Biochemist: The target is small ribosomal subunit protein eS7 from Spodoptera frugiperda.

Target sequence: MSTKIIKASAAEPDVFETSISQALVELETNSDLKAQLRELYITKAKEIELHNKKSIIIYVPMPKLKAFQKIQIRLVRELEKKFSGKHVVFIGDRKILPKPSHKTRVANKQKRPRSRTLTSVYDAILEDLVFPAEIVGKRIRIKLDGSQLIKVHLDKNQQTTIEHKVDTFQSVYKKLTGREVTFEFPEPYL

Starting binder: GSYLDEIVNIAVEIIREFYYRLKVLGIPIDYEEVFRKIMRRLRALGATIIRDGLILWVRLPLSDGSYEYWRIEMHPYRDEKGRKAYDLEIEDLN

Co-folded model of the target and the binder:
């Protein structure tokens, strides 16, 4: 492909998104990832800056998410070499389901299915962020002022792979969802 | 199915009620009243509940006849004015 970005909207890719697309084209052409990247494309990319650290969020089509995950460790490594000093994360590009908030004067007449709640979408984003680690537990602390802190327990076996990025995961998750999250690697029960 | 949204909503609604009573009306928090309200709301969902001090062990039925298990713990503390306050912590045990 001459490009590796196909926007879900009618909008054209911006300059940053074009640079990510071009980096993926170069990896397809000039590396041993050619076969794996041949049918892959992204839908969006954002750069964010949090706590003196820049991070790149790459959105992938949901049908392609597993294919990206098969090469994601390598892909992240190559992209982080190209974009020095920035952490790269991949998440599936999920549609936000319609909320019954402003379309009905009598709010909440009909419940959304549980599988389509905001919580389910936010959990999926969290699973994508921490890949290849698995979430082995969550605790939700609800404070008296109404704020929430999510304590995420990650698979200890993947600690060395991702622990240097946990601050990035916290910052990205807060940017995308507005929720506070922390990560722990508890000792597995033997 | 998951009861996560229902349990979180119950906890948030009860926290908002007692926050209003404490901060606006000056009514001290009675932790036993908090637990009674949480347990009433969970039982309306069909929960079986065992209380152990500050912990509620909650079992909720699923449509296929199986169960979900949850832990809800109260974490009491004193605010900057020395008034009783608390956080709630919800854990998925499945």
């Amino acid at each position: 492909m001459s490009t590796k970005i196909i926007k879900a909207s009618a909008a054209e890719p911006d300059v940053f998104e074009t640079s990510i697309s071009q980096a993926l084209v170069e990896l397809e052409t000039n590396s041993d990832l050619k076969a794996q990247l041949r049918e892959l494309y992204i839908t969006k990319a954002k750069e964010i800056e949090l706590h003196n650290k820049k991070s790149i969020i790459i959105y992938v089509p949901m049908p392609k998410l597993k294919a990206f995950q098969k090469i994601q460790i390598r892909l992240v490594r190559e992209l982080e070499k190209k974009f020095s000093g920035k952490h790269v994360v991949f998440i599936g590009d999920r549609k936000i389901l319609p909320k019954p908030s402003h379309k009905t004067r009598v709010a909440n007449k009909q419940k959304r299915p549980r599988s389509r709640t905001l919580t389910s979408v936010y959990d999926a984003i969290l699973e994508d962020l921490v890949f290849p680690a698995e979430i082995v537990g969550k605790r939700i602390r609800i404070k008296l002022d109404g704020s929430q802190l999510i304590k995420v327990h990650l698979d200890k076996n993947q600690q060395t792979t991702i622990e240097h990025k946990v601050d990035t995961f916290q910052s990205v998750y807060k940017k995308l969802t507005g929720r506070e999250v922390t990560f722990e690697f508890p000792e597995p029960y033997l | 199915g998951s009861y996560l949204d229902e349990i979180v909503n119950i906890a948030v609604e009860i926290i908002r009620e007692f926050y209003y009573r404490l901060k606006v009306l000056g009514i001290p928090i009675d932790y036993e009243e908090v637990f009674r309200k949480i347990m009433r709301r969970l039982r309306a969902l069909g929960a079986t509940i065992i209380r152990d001090g500050l912990i509620l062990w909650v079992r909720l039925p699923l449509s296929d006849g199986s169960y979900e298990y949850w832990r809800i713990e109260m974490h009491p503390y004193r605010d900057e004015k020395g008034r009783k306050a608390y956080d709630l912590e919800i854990e998925d045990l499945n």

Structural biologist: All structures and binding effects here are model predictions, not experimental findings.

Biochemist: What do the binder changes E6K and Y19D do in the first trial?

Structural biologist: The variant scores about level with the start, which remains the baseline. Both sit in the binder's first helix. E6 only grazes target R114, and K6 has no steady partner. Y19 rests against target L144, which the shorter aspartate hardly reaches, so that packing looks dispensable.

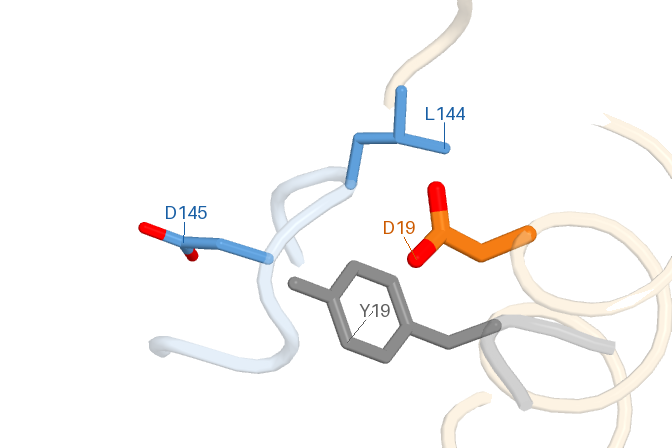
Y19D beside target L144 and D145, with the old side chain gray, the new one orange and target residues blue. Dashes in these pictures mark polar contacts in a single prediction; the text counts only contacts that most of the models share.

Biochemist: What about S2Y with I15N?

Structural biologist: This pair scores above the baseline and replaces it. In the N-terminal loop, Y2 lies against target R114, which serine only brushed. In helix 1, I15 packed against target I142, K143 and L144. N15 keeps the L144 contact and hydrogen bonds to the backbone of the other two. Its amide may satisfy backbone groups that a hydrocarbon cannot, though this trial doesn't separate the two changes.

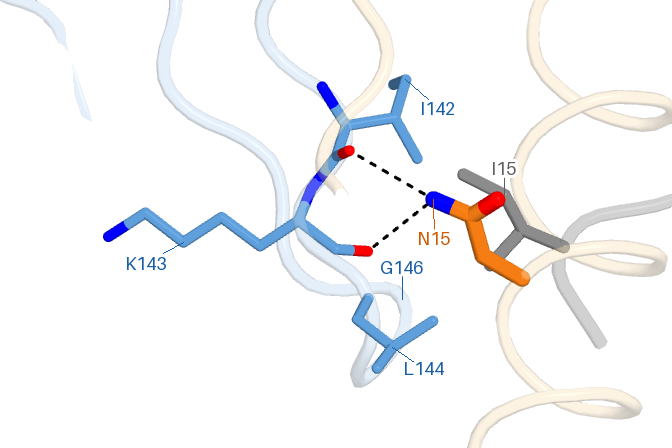
I15N with target I142, K143, L144 and G146.

Biochemist: How do Y19D and I90L fare?

Structural biologist: They are expected to make little difference, so the baseline stays. D19 touches target L144 and D145 as tyrosine did. In binder strand 4, either residue at position 90 packs against target I142 and pairs with the backbone of target I140, a main-chain bond that needs no particular side chain.

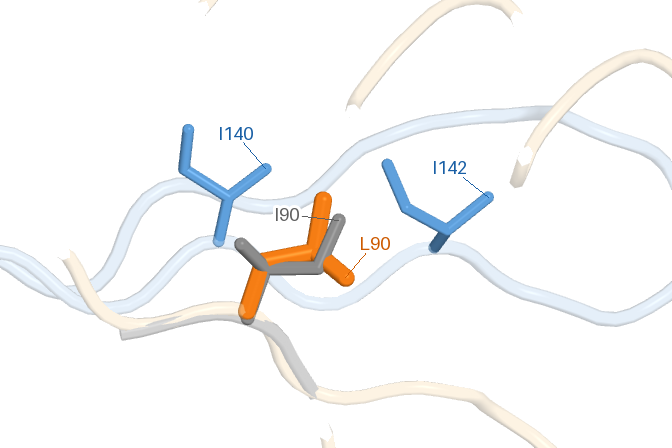
I90L next to target I140 and I142.

Biochemist: And Y2S, L22M, A44K and A85G together?

Structural biologist: They score on a par with the baseline and aren't kept. Binder positions 22 and 85 only skim target L144 before and after, and position 44 in helix 2 has no steady target contact. S2 gives up most of the contact with target R114 at no apparent cost, which suggests that N15 mattered more in the earlier gain.

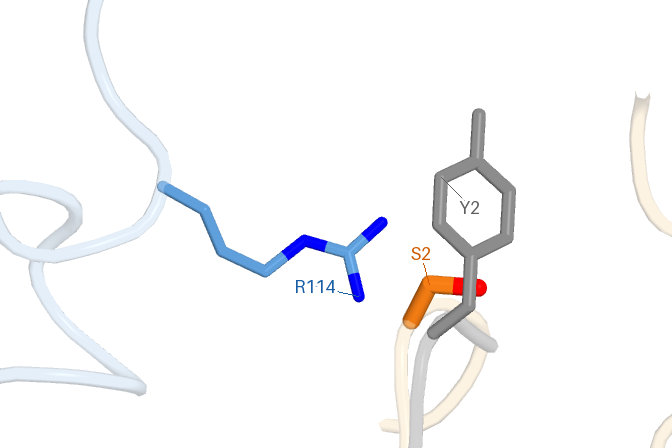
Y2S near target R114.

Biochemist: What happens with D5L, V12H, Y19S and L88I?

Structural biologist: Predicted binding is about the same, and the baseline holds. In helix 1, L5 loses the aspartate's hydrogen bond to target T119, and S19 loses contact with target D145. H12 stays against target I142 and adds a hydrogen bond to target Q148, while I88 preserves the backbone pairing with I142. Gains and losses may cancel.

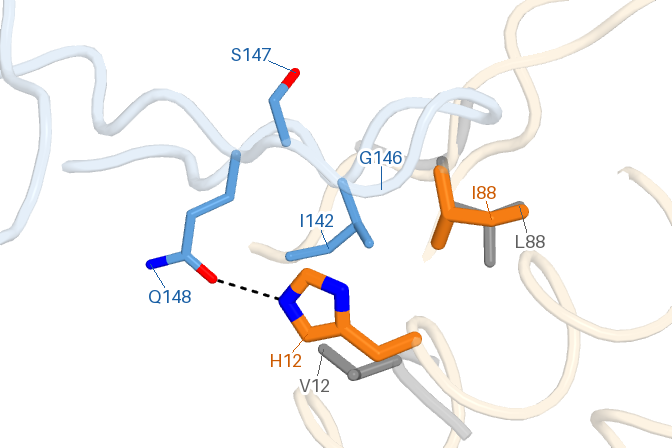
V12H and L88I with target I142, G146, S147 and Q148.

Biochemist: What about D87Q, L88V and I90W?

Structural biologist: That variant scores far below the baseline and is dropped. All three lie in strand 4. In the baseline, D87 forms a salt bridge with target R141 and a hydrogen bond to the backbone of target L144, while L88 and I90 pair with the target's strand. The variant can't be placed reliably, so there are no new contacts to read. Altering three close neighbours may disturb the pairing, but none can be blamed individually.

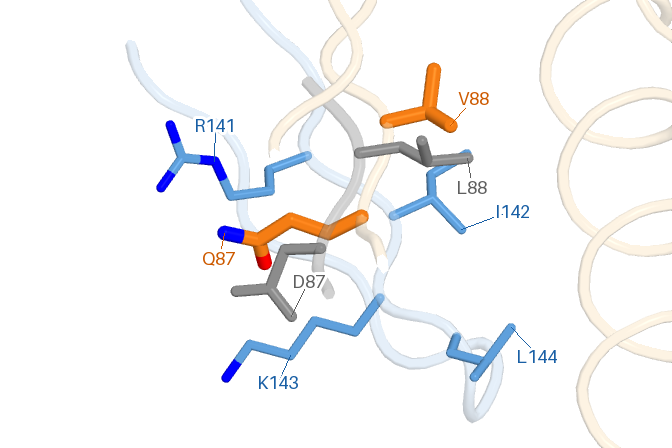
D87Q and L88V with target R141, I142, K143 and L144.

Biochemist: How does the trial with L4E, D5E and H75L go?

Structural biologist: It slightly outperforms the baseline in silico, and all three changes carry forward. Near the start of helix 1, E4 keeps leucine's contact with target T119, reaches target I140 and forms a salt bridge with target K138. That attraction may outweigh the nearby negative charge of target D123. E5 loses the hydrogen bond to T119, and L75 in strand 3 leans on target R141 as histidine did.

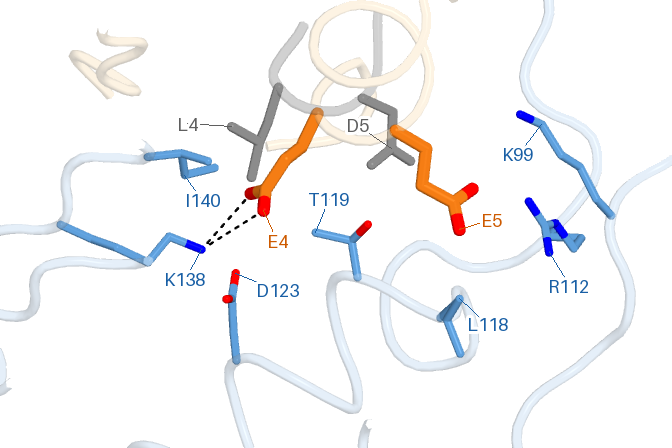
L4E and D5E among target K99, T119, D123, K138 and I140.

Biochemist: And Y2P, E4L and R71K?

Structural biologist: Together they are expected to hurt, so the baseline stands. L4 loses target K138 and I140, and P2 sits by target R114, whereas Y2 now favors target Q110. K71 in strand 3 removes a like-charge approach to target R139, but binder D87 and E89 lose salt bridges to target R141 and R139, respectively. The lost charge pairs are a plausible cause.

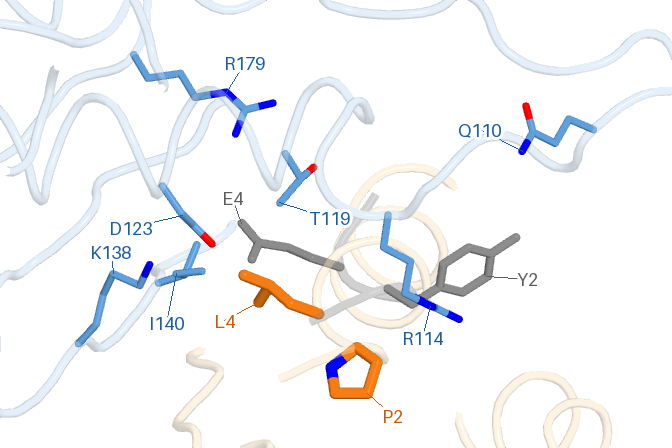
E4L and Y2P with target Q110, R114, T119, K138 and I140.

Biochemist: What comes of E4L, E5D and I90L?

Structural biologist: This variant underperforms in silico and is set aside. D5 gains a salt bridge with target K99, and L90 keeps isoleucine's contacts. L4, however, cannot pair with target K138 and only grazes target T119 and I140. Since I90L was tolerated earlier, suspicion falls mainly on position 4.

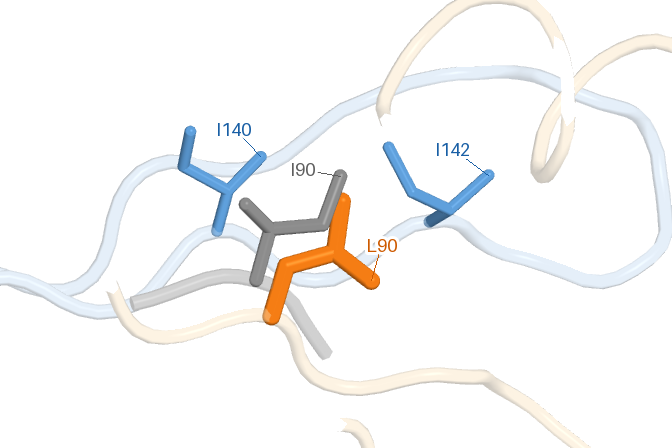
I90L beside target I140 and I142.

Biochemist: What about G1L and P61L?

Structural biologist: They score much like the baseline, which stays. L1 brushes target R114, where glycine had no steady contact. In strand 2, P61 skims target Q110, and L61 skims both that and target N108. Neither leucine seems to bury enough surface to matter.

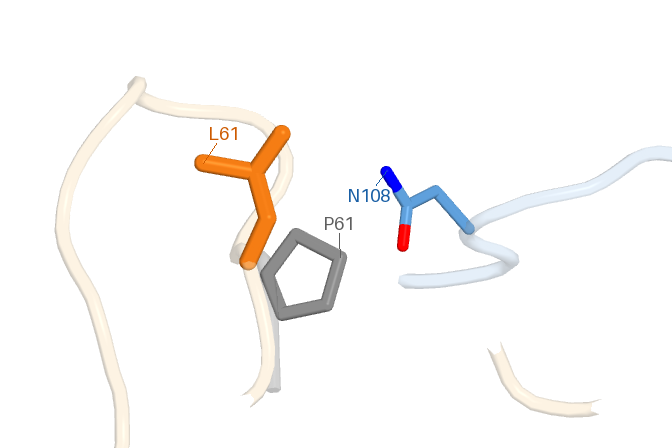
P61L near target N108.

Biochemist: How about Y2S with E4L?

Structural biologist: The result is expected to be a weaker binder and isn't kept. S2 trades tyrosine's packing against target Q110 for a backbone hydrogen bond to target R114. L4 again loses the bridge to target K138, and binder V8 comes off target I140. Y2S was tolerated in an earlier combination, so the case for glutamate at position 4 grows.

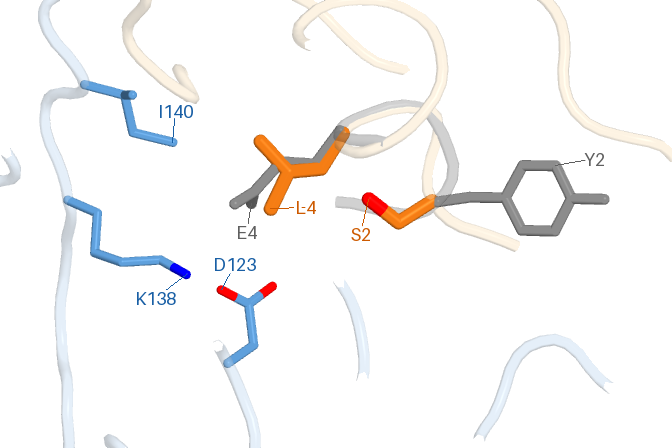
Y2S and E4L with target D123, K138 and I140, the old binder laid onto the new pose.

Biochemist: What do A11W and L75E do?

Structural biologist: They score below the baseline and are discarded. In helix 1, W11 touches target I142 as alanine did, but binder V12 loses that contact and V8 shifts from target I140 to I142. E75 replaces packing against target R141 with a salt bridge, which looks favorable by itself. The bulky tryptophan may displace the helix, though either change could be responsible.

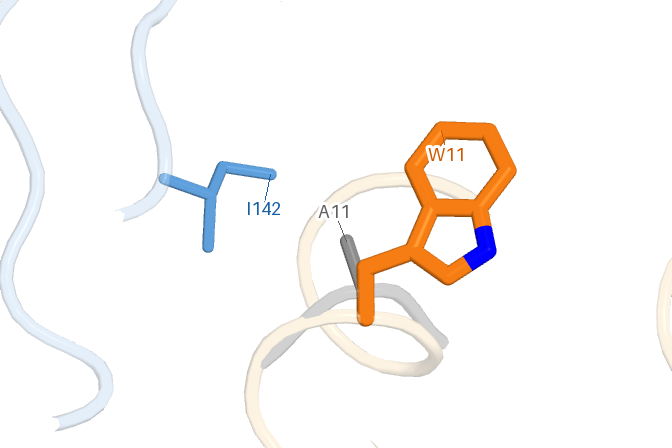
A11W at target I142, the old binder laid onto the new pose.

Biochemist: And R16K, Y19D, P76R and I90L?

Structural biologist: They are expected neither to help nor to hurt, leaving the baseline in place. K16 in helix 1 settles against target G146, which arginine only grazed, and position 76 has no steady partner either way. D19 and L90 keep their predecessors' contacts, so both positions again look permissive.

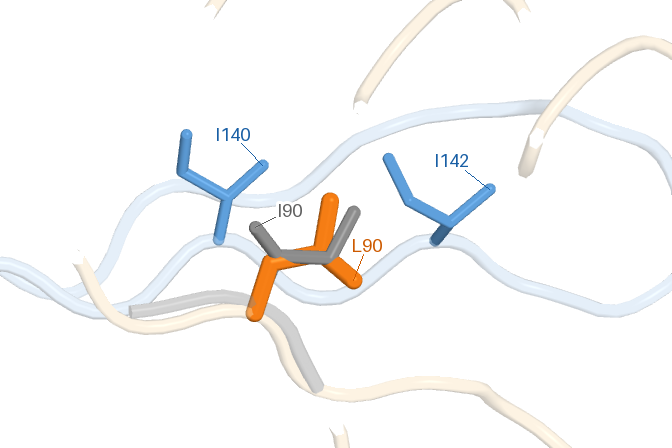
I90L alongside target I140 and I142.

Biochemist: What happens with D87Q and E91D?

Structural biologist: The pair roughly matches the baseline in silico and isn't adopted. Q87 exchanges the salt bridge with target R141 for a hydrogen bond and loses the bond to the backbone of target L144. Further along strand 4, D91 retains glutamate's bridge to target R139. So D87Q alone probably doesn't explain the large drop seen with L88V and I90W.

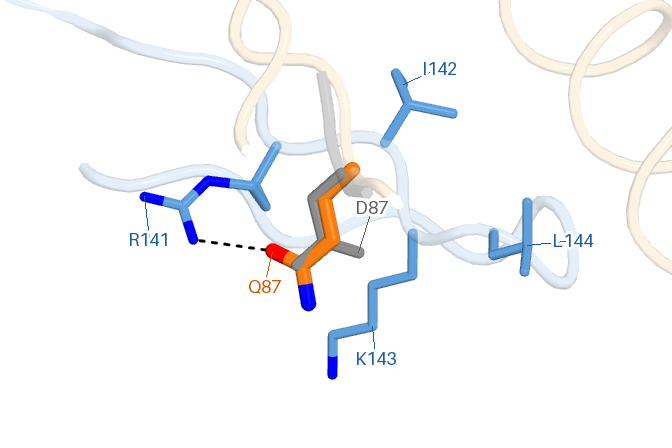
D87Q with target R141, I142, K143 and L144.

Biochemist: How do Y3A, A11L and E89W fare?

Structural biologist: They score about the same, and the baseline is unchanged. A3 loses a faint contact with target Q110, and L11 meets target I142 as alanine did. In strand 4, E89 bridged to target R139, R141 and K151, whereas W89 lies against all three and target I140. An aromatic ring can pack well along long, positive side chains, which may offset the lost charge pairs.

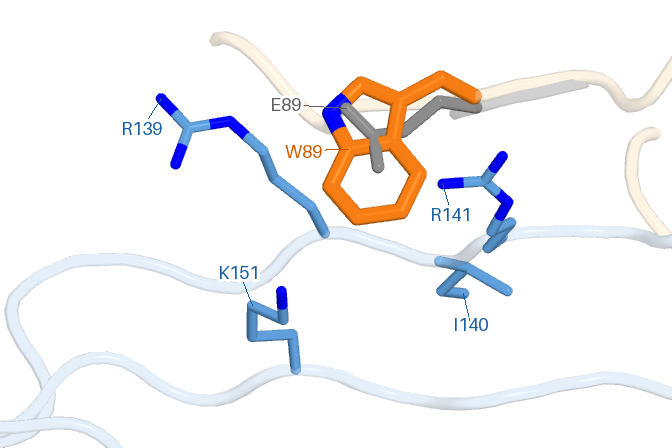
E89W among target R139, I140, R141 and K151.

Biochemist: What about Y19N and I90Y?

Structural biologist: Little change in binding is expected, so neither is kept. N19 still touches target L144 and D145. Y90 retains the backbone bond to target I140 and the packing against target I142, although binder V8 replaces V12 on I142. Position 90 can apparently accommodate an aromatic ring.

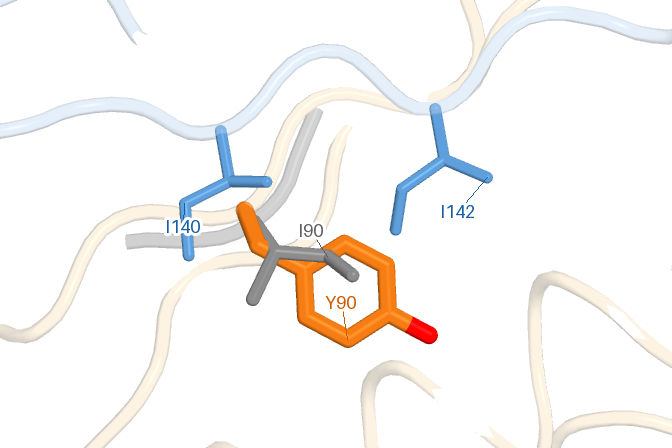
I90Y beside target I140 and I142.

Biochemist: And A11L, V12A, L88T and I90L?

Structural biologist: This set scores slightly above the baseline and takes its place. L11 stays on target I142, while position 12, now smaller, moves from I142 to target G146. T88 keeps the strand pairing and adds a side-chain hydrogen bond to the I142 backbone, which leucine cannot make. L90 keeps its backbone bond, and its packing moves from I142 to target I140. A11L and I90L appeared in neutral trials, so T88 or the combined repacking may supply the small gain.

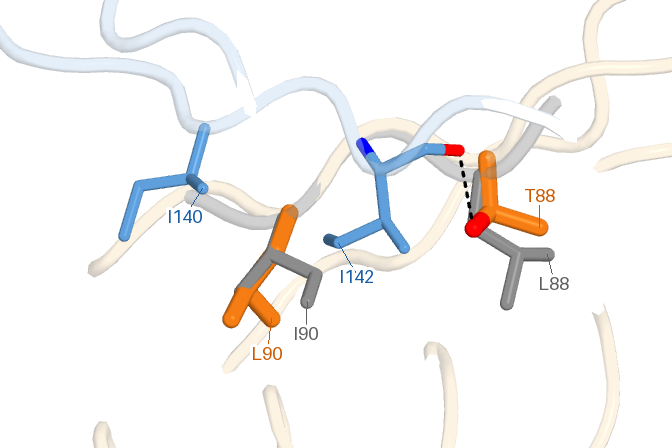
I90L and L88T with target I140 and I142.

Biochemist: What do V8Y and Y19M do?

Structural biologist: They perform like the baseline in silico and aren't carried forward. In helix 1, V8 rested on target I140, while Y8 reaches target I142 and Q148 and hydrogen bonds to the backbone of target G146. M19 keeps tyrosine's contacts with target L144 and D145. The contacts don't show why the extra bond brings no net gain.

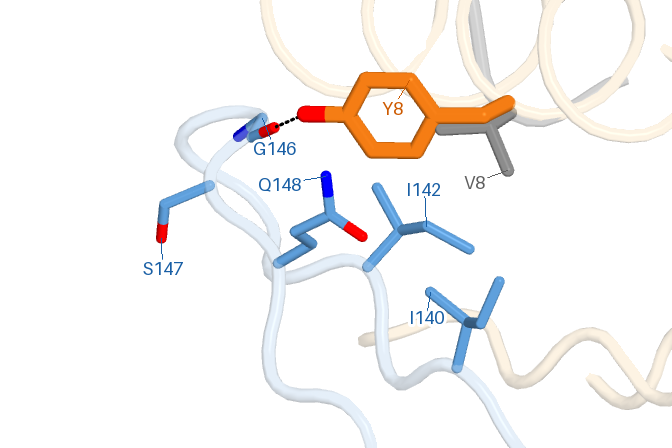
V8Y with target I140, I142, G146, S147 and Q148.

Biochemist: How about Y2P, E4L, I38V and T88L?

Structural biologist: That combination is expected to be a weaker binder, so the baseline remains. P2 loses the packing against target K109 and Q110, L4 loses the bridge to target K138, and L88 loses the hydroxyl's bond to the backbone of target I142. Position 38 in helix 2 has no steady target contact. The drop fits a role for E4 and perhaps T88, without separating them.

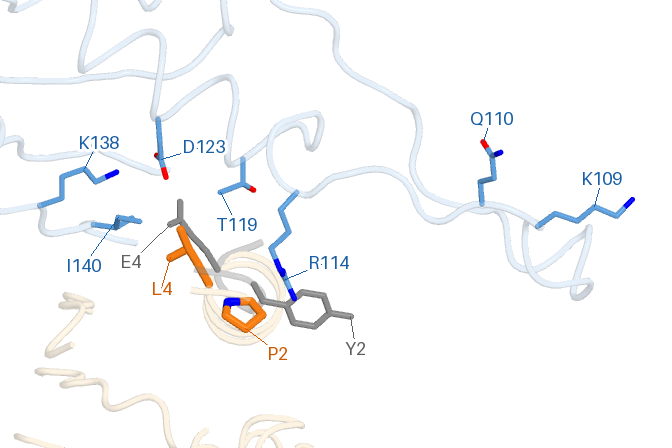
E4L and Y2P with target K109, Q110, R114, T119, K138 and I140.

Biochemist: Which design is best overall?

Structural biologist: The one carrying S2Y, L4E, D5E, A11L, V12A, I15N, H75L, L88T and I90L. It scores far above the start, and its interface is predicted with moderate confidence.

Final binder: GYYEEEIVNILAEINREFYYRLKVLGIPIDYEEVFRKIMRRLRALGATIIRDGLILWVRLPLSDGSYEYWRIEMLPYRDEKGRKAYDTELEDLN

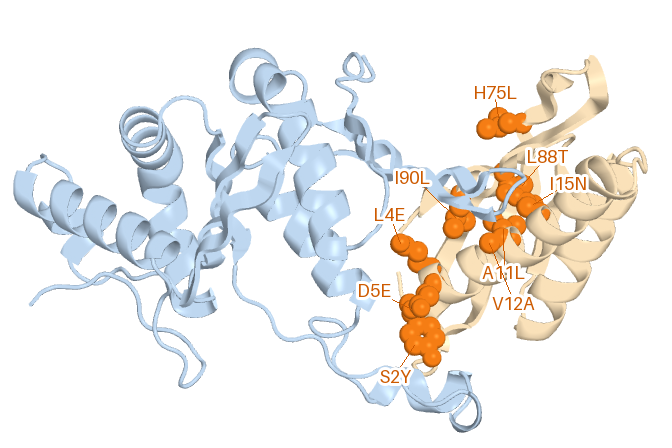
The whole final complex, with the target pale blue, the binder pale orange and side chains that differ from the start as orange spheres.

Biochemist: So what does this target want from a binder?

Structural biologist: The predictions favor a strand that pairs with the backbone of target I140 and I142 through binder positions 90 and 88, with a helix alongside. They favor small polar side chains that bond to the target backbone, namely asparagine at 15 and, less certainly, threonine at 88. They also favor glutamate at 4, facing target K138. None of these was changed alone, so each preference is an inference.

Around them, binder V8, L11 and L90 cover target I140 and I142 with medium-sized hydrophobic groups. Binder D87, E89 and E91 face the positive patch of target R139, R141 and K151, although glutamine at 87, tryptophan at 89 and aspartate at 91 are tolerated. Position 19 accepts many side chains. The predictions argue against leucine at 4, tryptophan at 11 combined with glutamate at 75, and above all the joint strand change D87Q, L88V and I90W.